Side-chain changes in a minibinder against a PTS system IIA component

The target is the IIA component of a mannose/fructose/sorbose family PTS system from Bacillota.

Target sequence: MTGLIICGHGDFAAGMYSSLKLLNGECEHLVCISFQEGTSFEDLCDTVNKEVERFIDGNVIILTDLPGGSPFKAAAMATFQYDYARAVTGTNFPLLLDLVLSRDYAEDVDQLLDQSIDNAREALMKMSLEQ

Starting minibinder sequence: MSEADRLRRAALKGVRTVTREVDRLKREHGGTIAAYPELRRRLEELRAAVARLSEEAKDPDVSNEAIIELAADRFEESYELLRDVRRAASQ

Co-folded model of the target and the binder:
């Protein structure tokens, strides 16, 4: 079982999940964490770590919005502390969707994440619109 | 394993992780970095900071919690540098 944690600034996680719910319905083993104005870094780390610990019997992937900043650092610290945690930054919606659709068929969390990242990078493209 | 042992392993993992990432930056992007004095200076400063972190990890007066957070800080800095290096290479 591979859990997903979406962690980003403001409503990043809630917005991603709202779109996901429209396309896929409710998802089990998926948690949204918001970094809001006024949240201390320590409180964010505590929240991330508590959610990561819920997945101790499996794997967890932490999806962050941007390189740098508090969500990114909290995710990195979690991967140092929990060997079953993985992290990714620069999350787009195709990455989230691909992970949700693929995670139950994967035996290797690193291969799952690598493949889903490749797919997500290919999804970000300039549309070929000729004049 | 004790809590102290777990924190020690996490601190060492943090140091190894950031050391590996900074070495990879130099190996894979050294040519681009060398072409831009500001990027070269930032890499030199980051490498020095990681070396200091490695020494601090051996100091019994520096807590493992502090090492974990410092490793995360250096790791963030390595990704900021990687982003800027990639931007320079595409111009």
């Amino acid at each position: 079982m591979t859990g997903l944690i979406i962690c980003g600034h403001g409503d990043f996680a809630a917005g991603m999940y709202s779109s996901l719910k429209l396309l896929n319905g409710e998802c089990e083993h998926l948690v949204c964490i918001s970094f809001q104005e006024g949240t201390s870094f320590e409180d964010l780390c505590d929240t991330v770590n508590k959610e990561v610990e819920r997945f101790i019997d499996g794997n967890v992937i932490i999806l962050t919005d941007l390189p740098g900043g508090s969500p990114f650092k909290a995710a990195a610290m979690a991967t140092f502390q929990y060997d079953y945690a993985r992290a990714v930054t620069g999350t787009n919606f195709p990455l989230l969707l691909d992970l949700v659709l693929s995670r139950d068929y994967a035996e290797d969390v690193d291969q799952l994440l690598d493949q889903s990242i490749d797919n997500a990078r290919e999804a970000l493209m300039k549309m070929s619109l000729e004049q | 394993m004790s809590e102290a042992d777990r924190l020690r392993r996490a601190a060492l993992k943090g140091v190894r992780t950031v050391t590996r990432e900074v070495d990879r930056l130099k190996r894979e992007h050294g040519g681009t970095i060398a072409a831009y004095p500001e990027l070269r200076r930032r890499l030199e400063e980051l490498r020095a900071a990681v070396a200091r972190l490695s020494e601090e990890a051996k100091d019994p007066d520096v807590s493992n919690e502090a090492i974990i957070e410092l490793a995360a800080d250096r790791f963030e800095e390595s990704y900021e540098l990687l982003r800027d290096v990639r931007r320079a290479a595409s111009q």

All structures and outcomes described here come from computational prediction, and none has been measured in an experiment.

The first design makes the change A10L in helix 1 of the binder, where the alanine rests against target F80 and Q81. Predicted binding is far weaker than for the starting sequence, which remains the baseline. The leucine meets target A76 and F80, and the binder adopts a different pose, suggesting that the original arrangement has no room for the larger side chain.

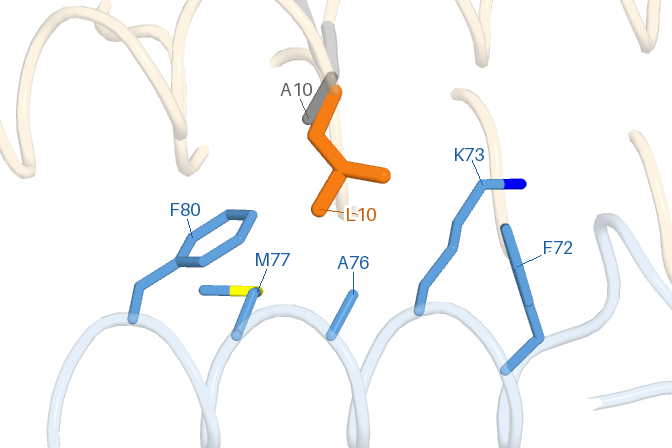
A10L near target A76, M77 and F80, with the old binder overlaid on the new pose, the old side chain gray, the new one orange and target residues blue. Only one of the repeated predictions is pictured each time, with dashes for its possible hydrogen bonds; some don't hold up in repeat predictions, and the text doesn't count them.

L43F alters a helix 2 residue that has no consistent contact with the target. Predicted affinity increases, and this design becomes the baseline. The phenylalanine also stays off the target, although binder R6 gains a hydrogen bond to target Q81. An adjustment in how the binder's helices pack is a possible cause.

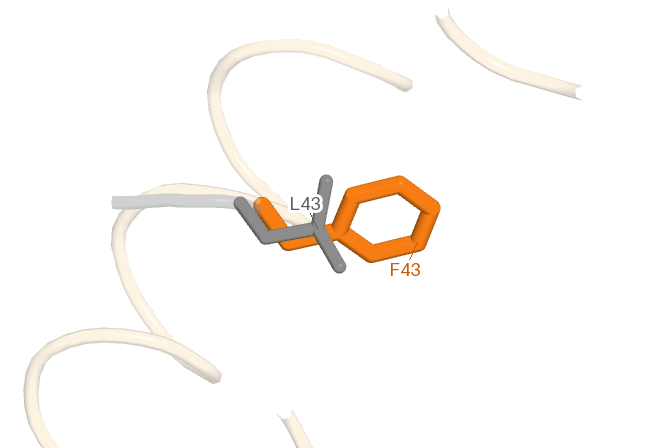
L43F, with no target residue near enough to be drawn.

E3V replaces a glutamate near the start of helix 1 that has no regular partner on the target. The modelled interaction gets much weaker, and the change is dropped. The valine only grazes target F80, but the pose shifts: binder R6 loses its hydrogen bond to target Q81, and binder F75 and E76 leave target A76 and G68, respectively. The cost probably comes from this displacement.

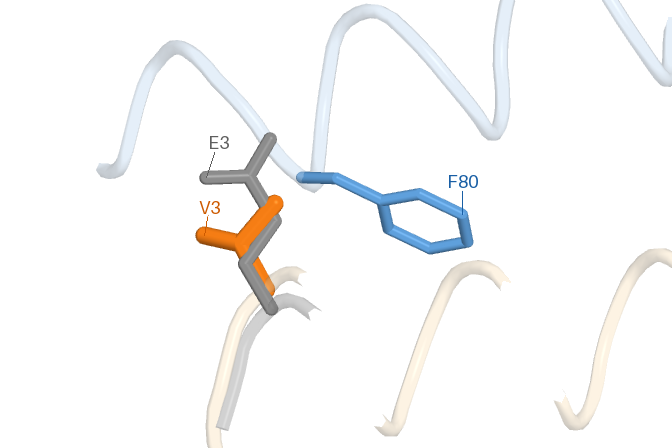
E3V beside target F80, with the old binder overlaid on the new pose.

In helix 3, Y79M replaces a tyrosine that lies against target P67 and F72. Predicted binding is about the same, so the baseline keeps its tyrosine. Methionine retains the contact with target F72 but not P67, which suggests that a nonpolar surface against F72 is sufficient here.

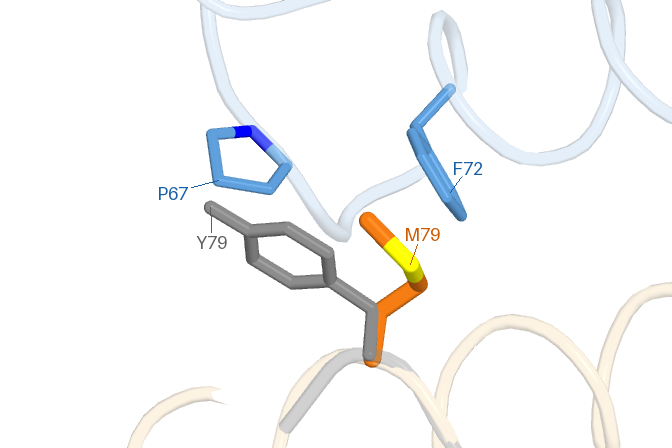
Y79M with target P67 and F72.

D23R reverses the charge at a helix 1 position that makes no lasting target contact. Predicted affinity is essentially unchanged, and the change is not kept. The arginine likewise finds no partner. The hydrogen bond from binder R6 to target Q81 disappears, so that bond seems to contribute little.

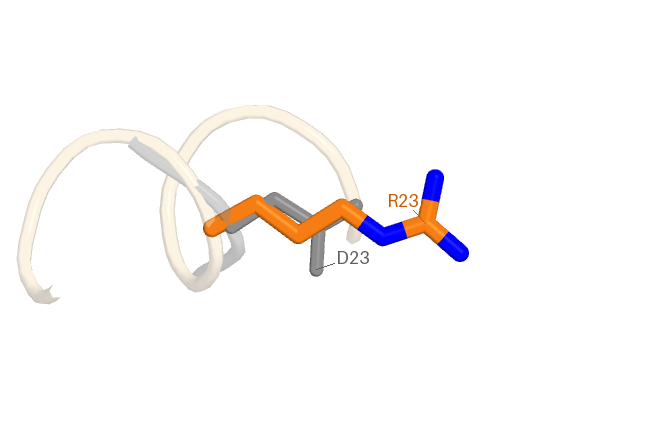
D23R, with no target residue within drawing distance.

E76Q removes the charge from a helix 3 glutamate that contacts target G68, F72 and K73 and hydrogen bonds to the backbone of target G69. The modelled interaction holds level, and the baseline stands. Glutamine keeps only the G68 and F72 contacts, while target K73 gains a salt bridge with binder E69 and packing from binder A72. Either the glutamate's polar interactions are dispensable or these new contacts compensate.

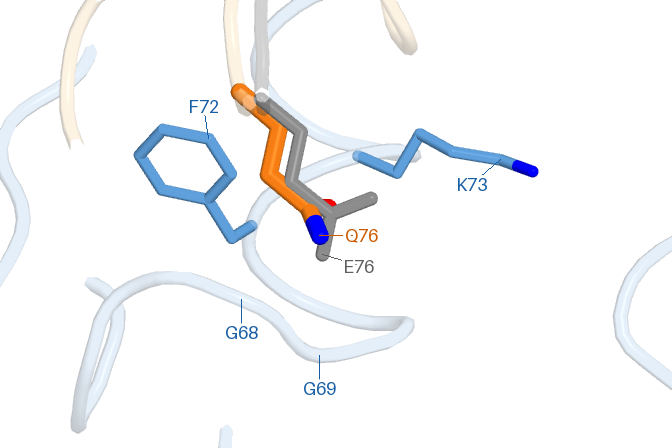
E76Q with target G68, G69, F72 and K73.

A10W+F75Y changes both the alanine facing target F80 and Q81 and a helix 3 phenylalanine lying on target F72 and A76. Predicted affinity decreases sharply, and neither change is retained. The binder cannot be placed reliably, so no new contacts can be assigned. Crowding by the tryptophan would agree with A10L, but this design does not separate the two changes.

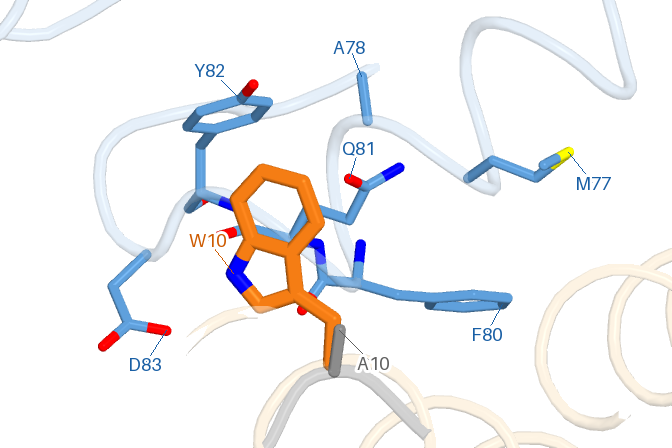
A10W overlaid on the earlier design's pose, with target residues including M77, F80 and Q81.

F75L acts alone on the same phenylalanine, next to target F72 and A76. Predicted binding is stronger, and F75L joins L43F in the baseline. Leucine keeps the contact with target F72 and gives up A76. Binder A72 now reaches target K73 and binder Y79 reaches target T89, while binder R6 loses its hydrogen bond. A side chain without the rigid ring may let helix 3 settle more favorably.

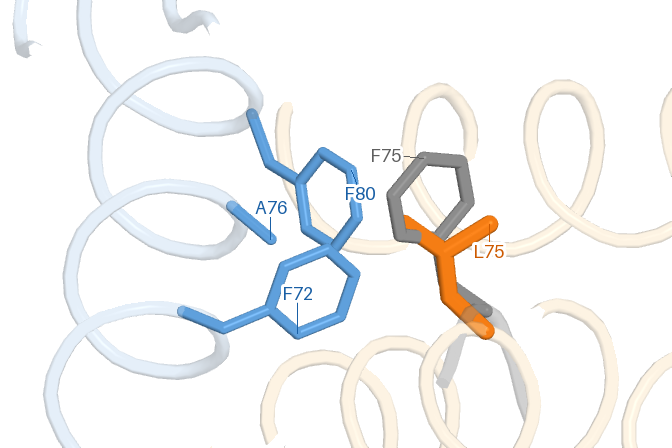
F75L with target F72, A76 and F80.

K13R exchanges a helix 1 lysine that lies along target F80 and hydrogen bonds to the backbone of target T79. There is no appreciable difference in predicted affinity, and the lysine stays. Arginine bonds to the backbone of target F80 instead and contacts target F80 and D83. Both long, positively charged side chains appear able to combine packing with backbone hydrogen bonding.

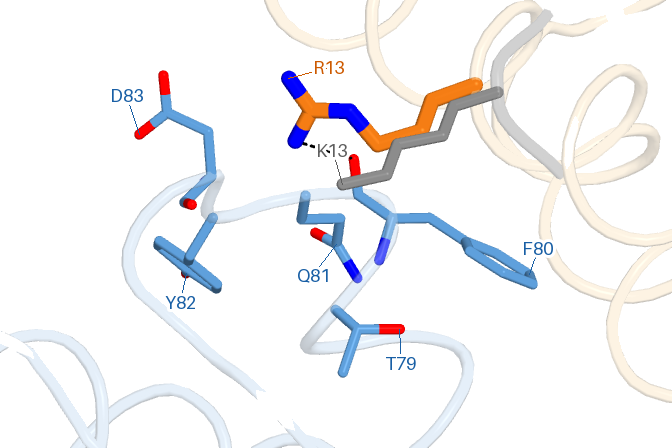
K13R with target T79 through D83.

K13W puts an aromatic ring system in place of that lysine, beside target T79 and F80. The modelled interaction gets far weaker, and the design is set aside. No dependable pose emerges. Tryptophan is probably too broad and rigid to follow the path of lysine or arginine, and it lacks their positive charge near target D83.

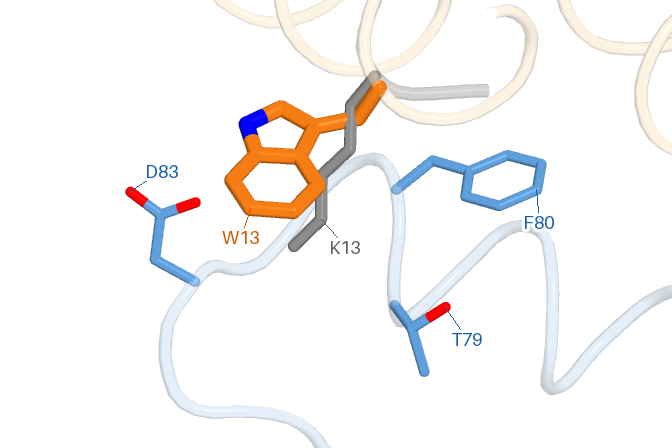
K13W overlaid on the earlier design's pose, with target T79, F80 and D83.

A10Q places a polar side chain where the binder's alanine meets target F80 and Q81. Predicted binding is much weaker, so alanine is retained. Glutamine keeps those contacts and adds a hydrogen bond to the backbone of target M77. Binder L75 gains target F80, but binder A72 loses target K73. As with leucine, extra size is the likely problem, and the added hydrogen bond does not offset it.

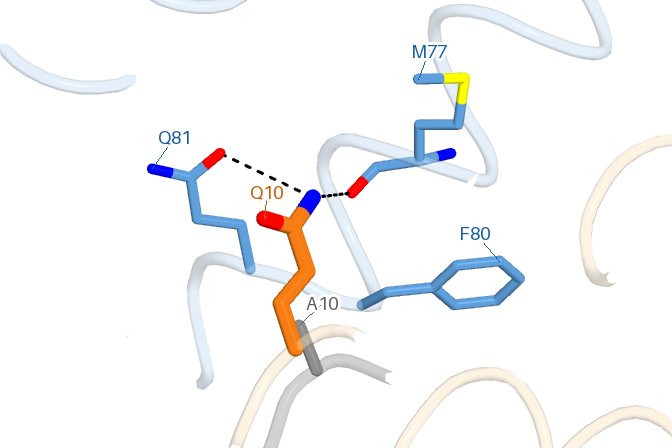
A10Q with target M77, F80 and Q81.

A10V+A72Y replaces two binder alanines, the first against target F80 and Q81 and the second, in helix 3, against target K73 and M77. A large decrease in predicted affinity follows, and the baseline is unchanged. Valine keeps the alanine's partners, while tyrosine contacts target F72, K73 and A76. Binder L75 trades target F72 for F80, and the salt bridges from binder R9 to target D83 and binder D73 to target K73 are lost, although binder R6 and E69 gain polar contacts. Added bulk probably distorts the fit, but the share of each change is unknown.

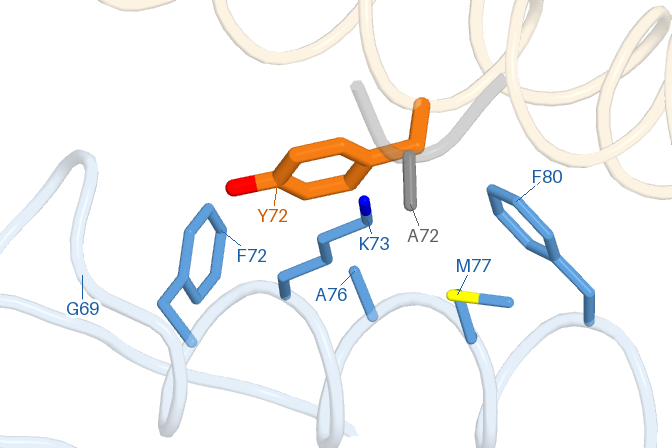
A72Y with target residues including F72, K73, A76 and M77.

D73Y substitutes the helix 3 aspartate that forms a salt bridge with target K73. The modelled interaction is comparable to the baseline's, and the change is not adopted. Tyrosine lies against the same lysine, so packing may stand in for the charge pair, or the pair may be worth little.

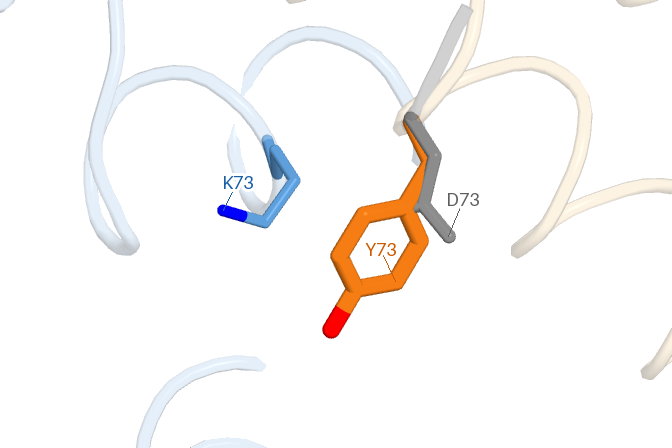
D73Y with target K73.

A72D introduces a carboxylate where the binder's alanine sits against target K73 and M77. Predicted binding is far weaker, and the change is rejected. The binder's placement becomes uncertain. Although the target lysine could in principle offer a salt bridge, the likelier effect is that a charged group has to shed its water in a tight, largely nonpolar space.

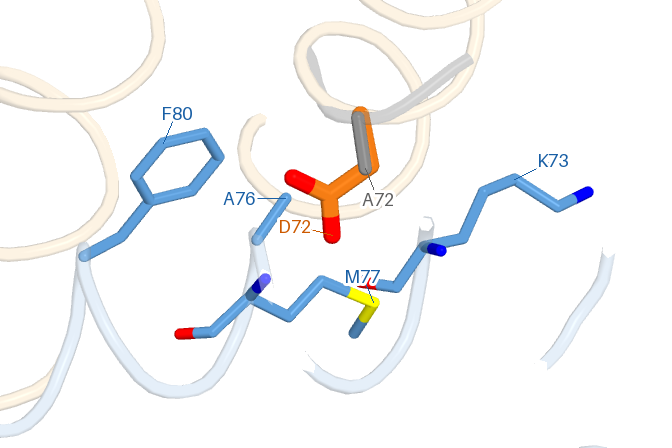
A72D overlaid on the earlier design's pose, with target K73, A76, M77 and F80.

Y79R changes the binder tyrosine that now touches target P67, F72 and T89. Predicted affinity decreases, and tyrosine stays in the baseline. Arginine keeps only the F72 contact, while binder R6 regains its hydrogen bond to target Q81. Methionine also touches only F72 yet carries no cost, so the penalty plausibly comes from placing a charge on this nonpolar patch.

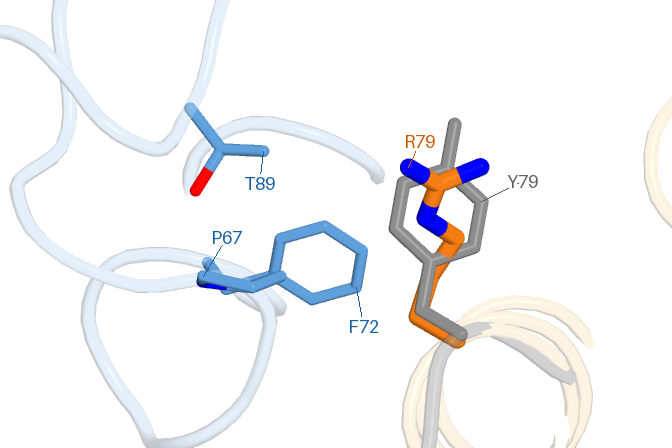
Y79R with target P67, F72 and T89.

K26R swaps one basic residue for another at a helix 1 position with no persistent target contact. Predicted binding stays much as it is, and the change is not carried forward. The arginine does not engage the target either, as expected for a conservative change away from the interface.

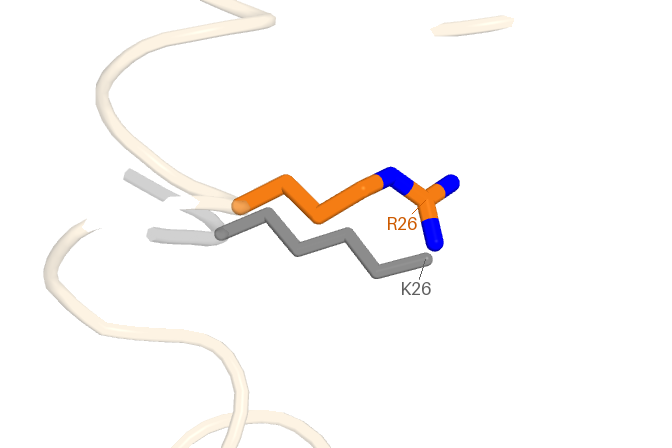
K26R, with no target residue close enough to show.

E76A+R83V changes two helix 3 residues. The glutamate contacts target G68, F72 and K73 and the backbone of G69, whereas the arginine has no stable target contact. The modelled interaction gets stronger, and both changes enter the baseline. Alanine preserves the packing without the hydrogen bond to G69, and valine just brushes target P67. Binder L75 gains target F80 and binder E80 gains target G68, while binder Y79 loses target P67 and T89. Shorter, uncharged side chains may seat the helix better, though neither change can be credited alone.

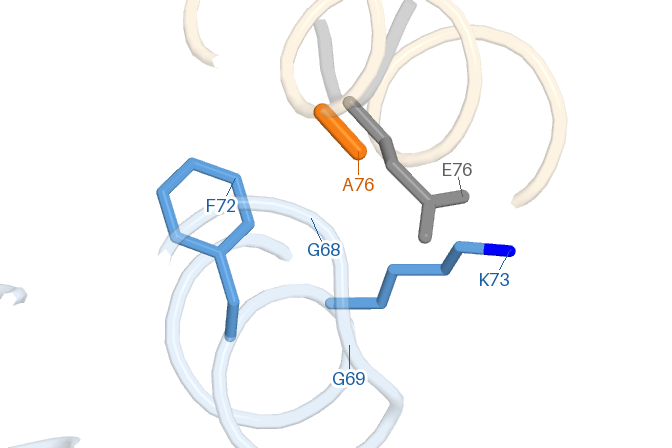
E76A with target G68, G69, F72 and K73.

A71L enlarges a helix 3 alanine that rests on target F80. Predicted affinity decreases greatly, so the alanine is kept. Despite its size, leucine makes only glancing contact with that ring, and binder E80 loses target G68. The extra bulk probably holds the helix away from the surface.

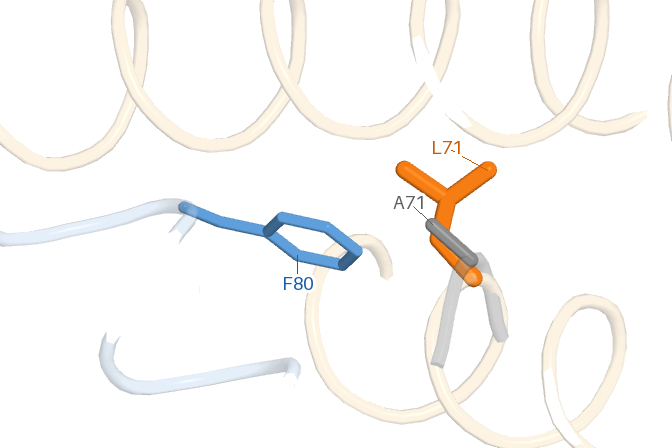
A71L with target F80.

L75M replaces the binder leucine that contacts target F72 and F80. Predicted binding is similar, and the baseline keeps leucine. Methionine touches both rings only lightly, which suggests that this position accepts a medium-sized nonpolar side chain without requiring an exact shape.

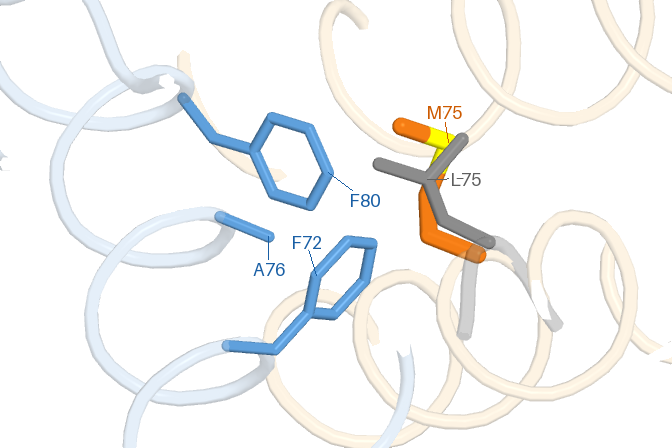
L75M with target F72, A76 and F80.

The best design overall is L43F+F75L+E76A+R83V. Its predicted binding is far stronger than that of the starting sequence, and its interface is modelled with confidence.

Final sequence: MSEADRLRRAALKGVRTVTREVDRLKREHGGTIAAYPELRRRFEELRAAVARLSEEAKDPDVSNEAIIELAADRLAESYELLVDVRRAASQ

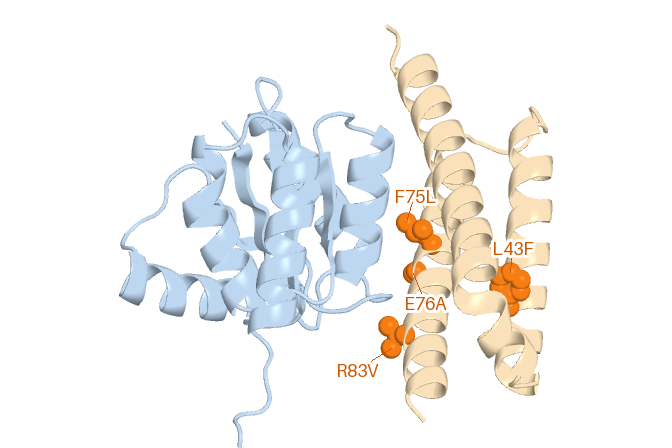
The final complex, with the target pale blue, the binder pale orange and the side chains that differ from the start as orange spheres.

The predictions favor a binder that lays helices 1 and 3 closely over target F72, M77 and F80. Alanine is preferred at binder positions 10 and 71, against target F80, and at position 72, against target K73 and M77. Binder position 13 favors lysine or arginine, which can lie along target F80 and hydrogen bond to the nearby backbone. Facing target F72, binder position 75 does best with leucine or methionine, and position 79 with tyrosine or methionine. Alanine at binder position 76 and valine at 83 are favored as a pair, and phenylalanine at 43 appears to help indirectly. The acidic groups at binder positions 73 and 76 are replaceable.

The predictions argue against larger side chains at binder positions 10 and 71, aspartate and possibly bulk at 72, tryptophan at 13, arginine at 79 and valine at 3. On this surface, they favor a close nonpolar fit over additional hydrogen bonds or salt bridges.